Student: The target is a thioredoxin-dependent peroxiredoxin from Actinomycetota: MKQGDLAPDFTLPDDTGTPRSLSDLLADGPVVLFFYPAAMTSGCTAESCHFRDLAAEFAEAGAQRVGISPDTVDRQAEFSAAHGFDYPLLSDPDGTVARLFDVRRRFGPLLTRRQTFVIDTDRTVLAVIKSELRMSVHADEALKALRARA

The starting design is a 91-residue minibinder: SRKEYERVVDRLVKGFKKLGVKDEKTMRRKLRELEPYGRLMAKFADKLERAIAAGEKKLLREVKKIMERAMKSDSEDDRNDFLASLIIYAQ

Where do they meet?

Tutor: Mostly at target loops, which present positive R105, R106 and R113, nonpolar F107, P109, L110 and L133, and negative E132. Binder helices 4 and 5 supply most of the contacts. Every residue numbered above 100 is the target's. All structures and binding effects here are computational predictions, not measurements.

Student: What does D77Y/D81M, in helix 5, do?

Tutor: This mutant is predicted to bind far more weakly than the start. Binder D77 rests against target R113, while D81 forms salt bridges with R105 and R113 and hydrogen-bonds to the R106 backbone. The mutant cannot be placed reliably, plausibly because it removes negative charge facing these arginines.

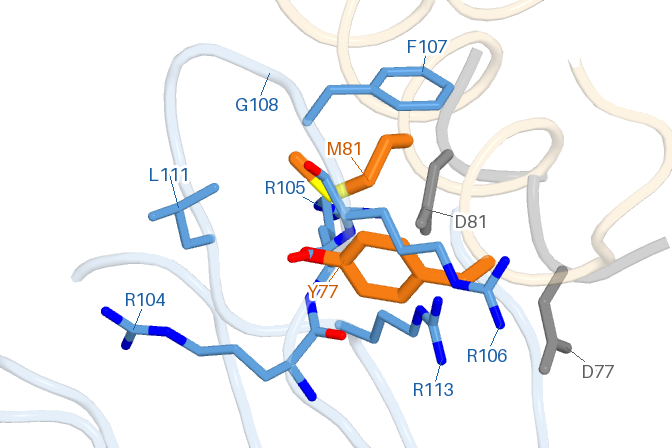
D77Y/D81M laid onto the earlier design's pose near target R105, R106 and R113, with old side chains gray, new ones orange and target residues blue. Throughout, dashed lines are the polar contacts of just the one model drawn; the text goes by what most predictions agree on, which may be fewer bonds.

Student: And S85Q, in the same helix?

Tutor: The calculation strongly disfavors it. Serine only grazes target F107, G108 and P109, and glutamine yields no dependable complex. There may be too little room for a longer side chain.

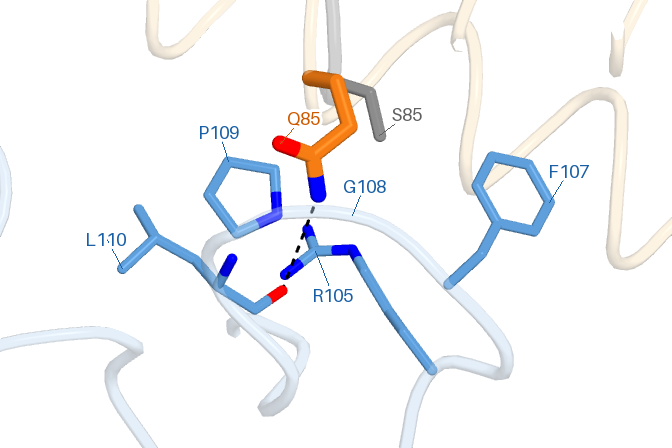
S85Q beside target F107, G108 and P109.

Student: What about I66S, in helix 4?

Tutor: It is expected to reduce affinity. Isoleucine lies against target F107; with serine, the binder's placement is uncertain. A small polar group probably covers that aromatic ring poorly.

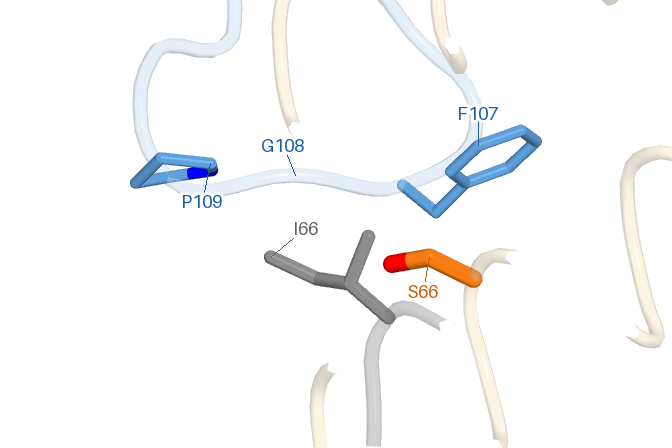
I66S near target F107, G108 and P109.

Student: How does D77Y fare alone?

Tutor: It is predicted to bind much more weakly. Aspartate sat against target R113, whereas tyrosine leaves no trustworthy arrangement, perhaps through its bulk. Since this replacement is so damaging alone, the earlier pair says little about D81M.

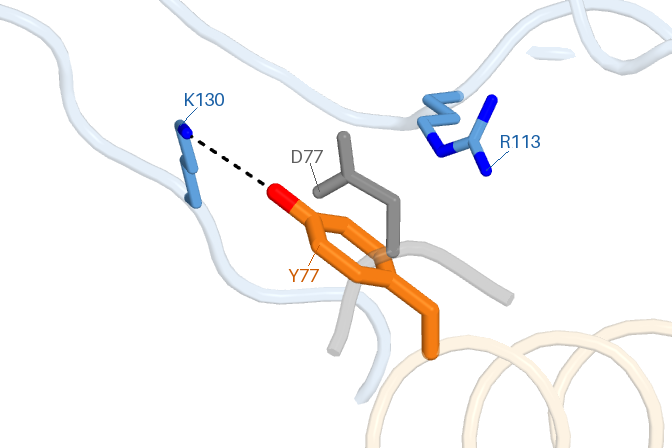
D77Y with target R113 and K130.

Student: And A84Q, in helix 5?

Tutor: The calculation disfavors it, so the start remains the running best. Alanine fits against target E132, and the mutant has no convincing docking, which suggests tight space.

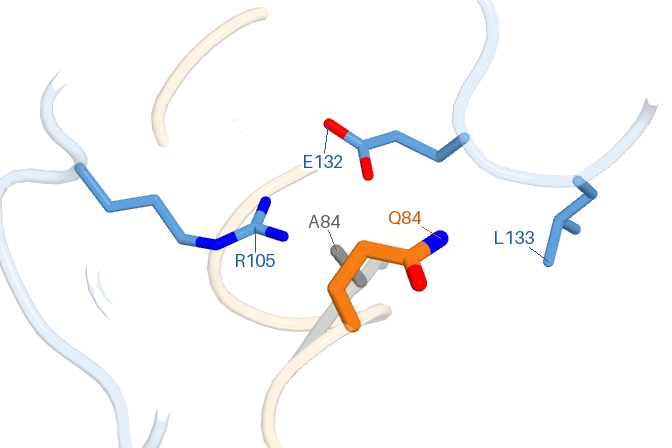
A84Q near target R105, E132 and L133.

Student: What happens with R69F, in helix 4?

Tutor: Predicted affinity is about the same, and it is not kept. Either side chain leans on target F107, so an aromatic partner seems to add little. Meanwhile, binder D78 trades its F107 contact for a salt bridge with R113.

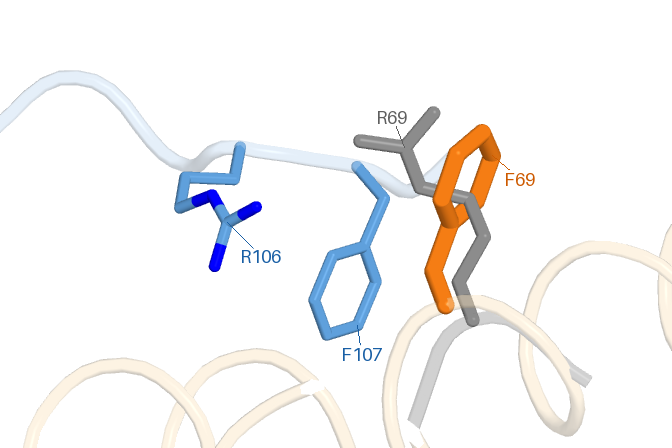
R69F beside target R106 and F107.

Student: What about I66V?

Tutor: It is predicted to bind more tightly and becomes the running best. Valine touches target F107 as isoleucine did, so the contacts don't explain the gain. Unlike serine, it keeps the position nonpolar.

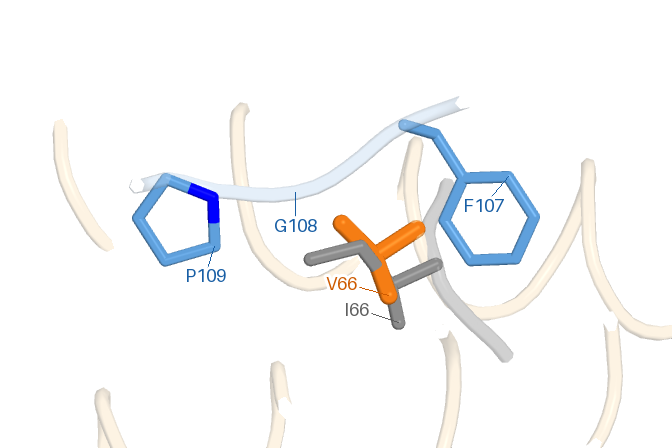
I66V near target F107, G108 and P109.

Student: And adding D77E/A90T, both in helix 5?

Tutor: Expected affinity hardly moves, and neither is carried forward. Binder D77 only brushes target R113 in the running best, while the longer glutamate makes a salt bridge with it. Position 90 has no lasting target contact either way. An extra salt bridge need not bring a net gain.

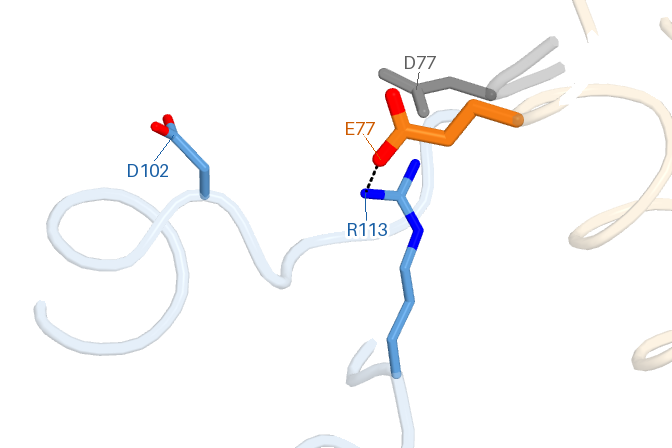
D77E with target D102 and R113.

Student: What does R69N do?

Tutor: The calculation favors it, making this the running best. Arginine hydrogen-bonded to the target's R106 backbone and touched F107; asparagine retains only the F107 contact. Removing positive charge near R106 might help, but phenylalanine did that without benefit, so the reason is unclear.

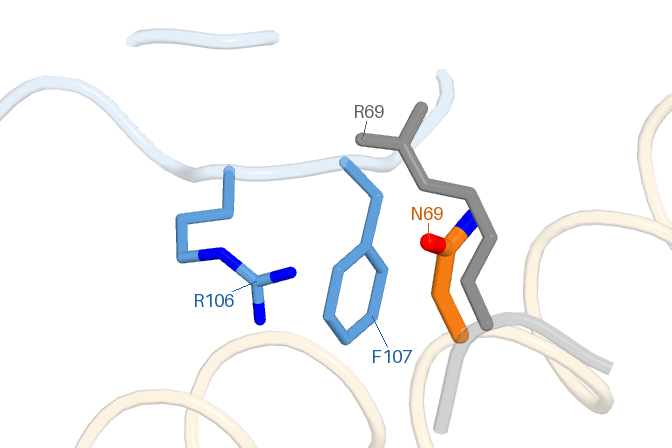
R69N beside target R106 and F107.

Student: How about N69D/D81L?

Tutor: It is expected to reduce affinity sharply. Binder N69 touched target F107, and D81 paired with R105 and R113; the mutant has no reliable placement. Leucine cannot make those salt bridges, a likely cost, though N69D may contribute.

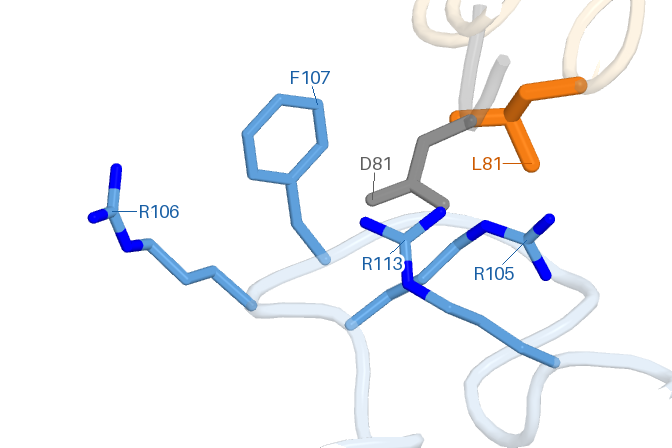
D81L among target R105, R106, F107 and R113.

Student: And I87D, in helix 5?

Tutor: This mutant is predicted to bind more tightly and takes over as the running best. Aspartate still meets target L133, as isoleucine did. Elsewhere, binder D77 gains a hydrogen bond to Q115 and a salt bridge with K130, both on target strands, and D78 pairs with R113. The benefit may therefore be indirect, through the seating of the helix.

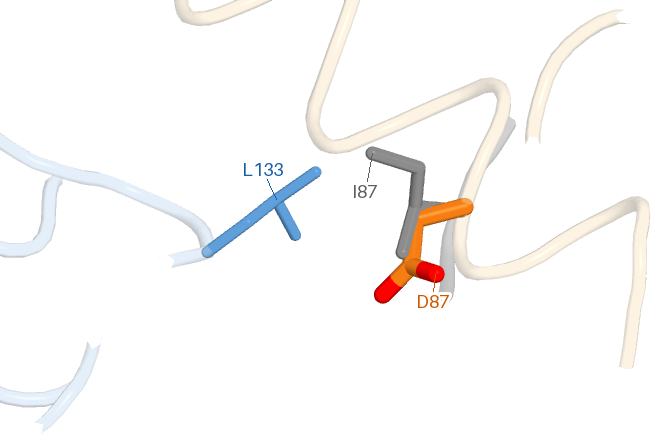
I87D next to target L133.

Student: What about K72E/I88H?

Tutor: The pair is expected to enhance affinity, and both join the running best. In helix 4, K72 had no stable target partner, whereas glutamate forms a salt bridge with R106. In helix 5, histidine preserves isoleucine's contacts with target P109 and L110. Binder N69 also gains hydrogen bonding to R106, and A70 meets F107. The charge reversal is an appealing explanation, but neither replacement appears alone.

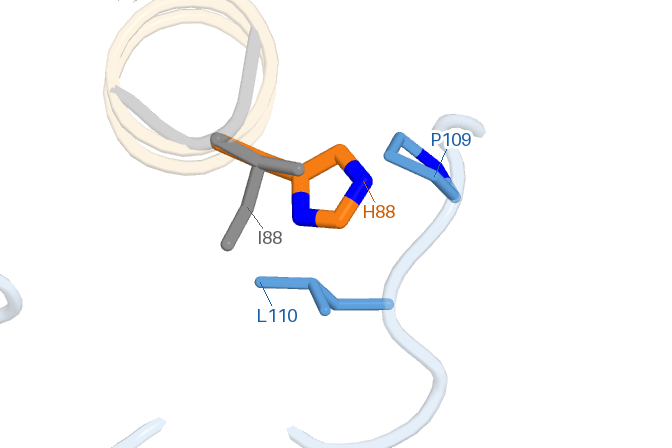
I88H against target P109 and L110.

Student: And A84E/H88A?

Tutor: It is heavily disfavored by the calculation. Where A84 nestled against target E132, glutamate reaches R105 but brings like charges together. Alanine at 88 loses L110 and scarcely reaches P109. Binder N69's hydrogen bonding to R106 and A70's contact with F107 also disappear. Repulsion and lost packing could both matter.

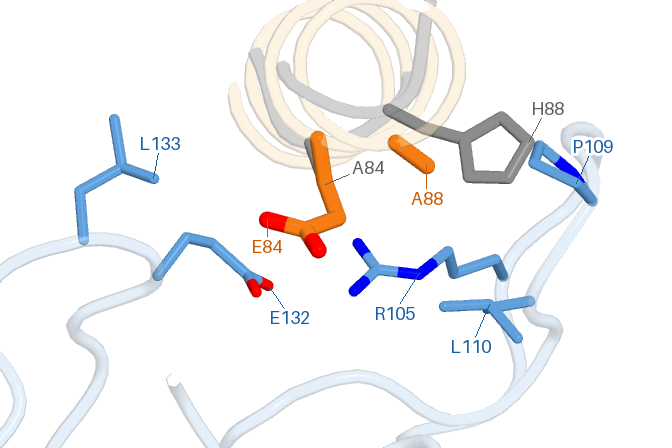
A84E/H88A near target R105, P109, L110 and E132.

Student: What does D77N do?

Tutor: Predicted binding is essentially unchanged, so aspartate stays. Asparagine gives up salt bridges with target R113 and K130, yet still touches R113 and hydrogen-bonds to Q115 and K130. Binder E76 picks up a salt bridge with K130, possibly compensating. Charge at 77 appears dispensable here.

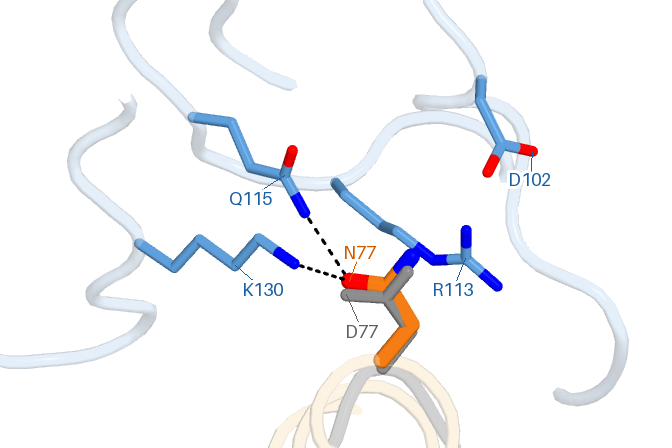
D77N with target R113, Q115 and K130.

Student: How about A70M/A84H?

Tutor: It is predicted to bind more weakly and is not kept. Histidine extends beyond alanine's E132 contact to target R105, P109 and L110, with hydrogen bonds to R105 and the L110 backbone. However, methionine only skims F107, where A70 sat snugly, and binder E72 loses its salt bridge with R106. Either larger side chain might disturb the fit.

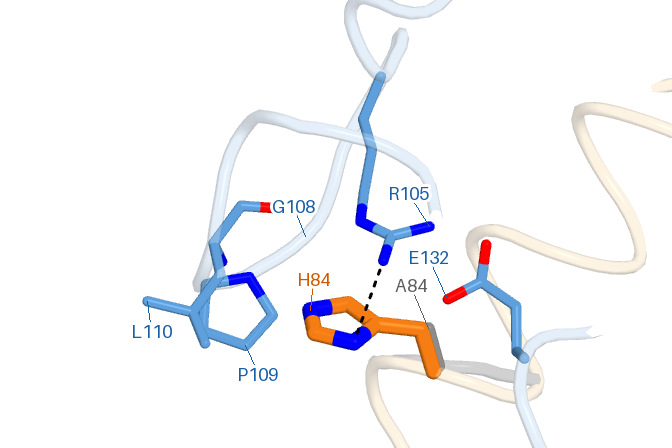
A84H among target R105, P109, L110 and E132.

Student: Which design ranks best overall?

Tutor: The one carrying I66V/R69N/K72E/I87D/I88H, predicted to bind far more tightly than the start, with a confidently modelled interface: SRKEYERVVDRLVKGFKKLGVKDEKTMRRKLRELEPYGRLMAKFADKLERAIAAGEKKLLREVKKVMENAMESDSEDDRNDFLASLDHYAQ

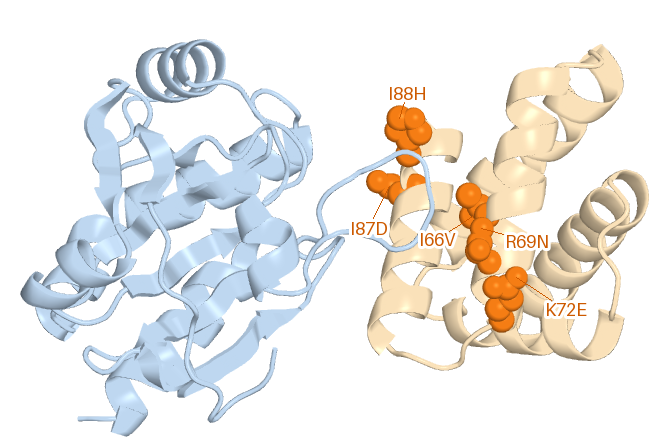
The whole final complex, target pale blue and binder pale orange, with side chains that differ from the start as orange spheres.

Student: So what does this target want from a binder?

Tutor: The predictions favor acidic side chains facing its arginines, as at binder E72, D78 and D81, and nonpolar cover for target F107 from V66, A70 and F82. They prefer asparagine to arginine at 69, and aspartate to isoleucine at 87, beside target L133. Position 77 accepts aspartate, glutamate or asparagine, while 88 seems to need enough bulk to reach P109 and L110.

They disfavor serine at 66, tyrosine at 77, and enlarging the small residues at 84 and 85. Nonpolar replacements for D81 also look risky, though that evidence comes only from paired changes.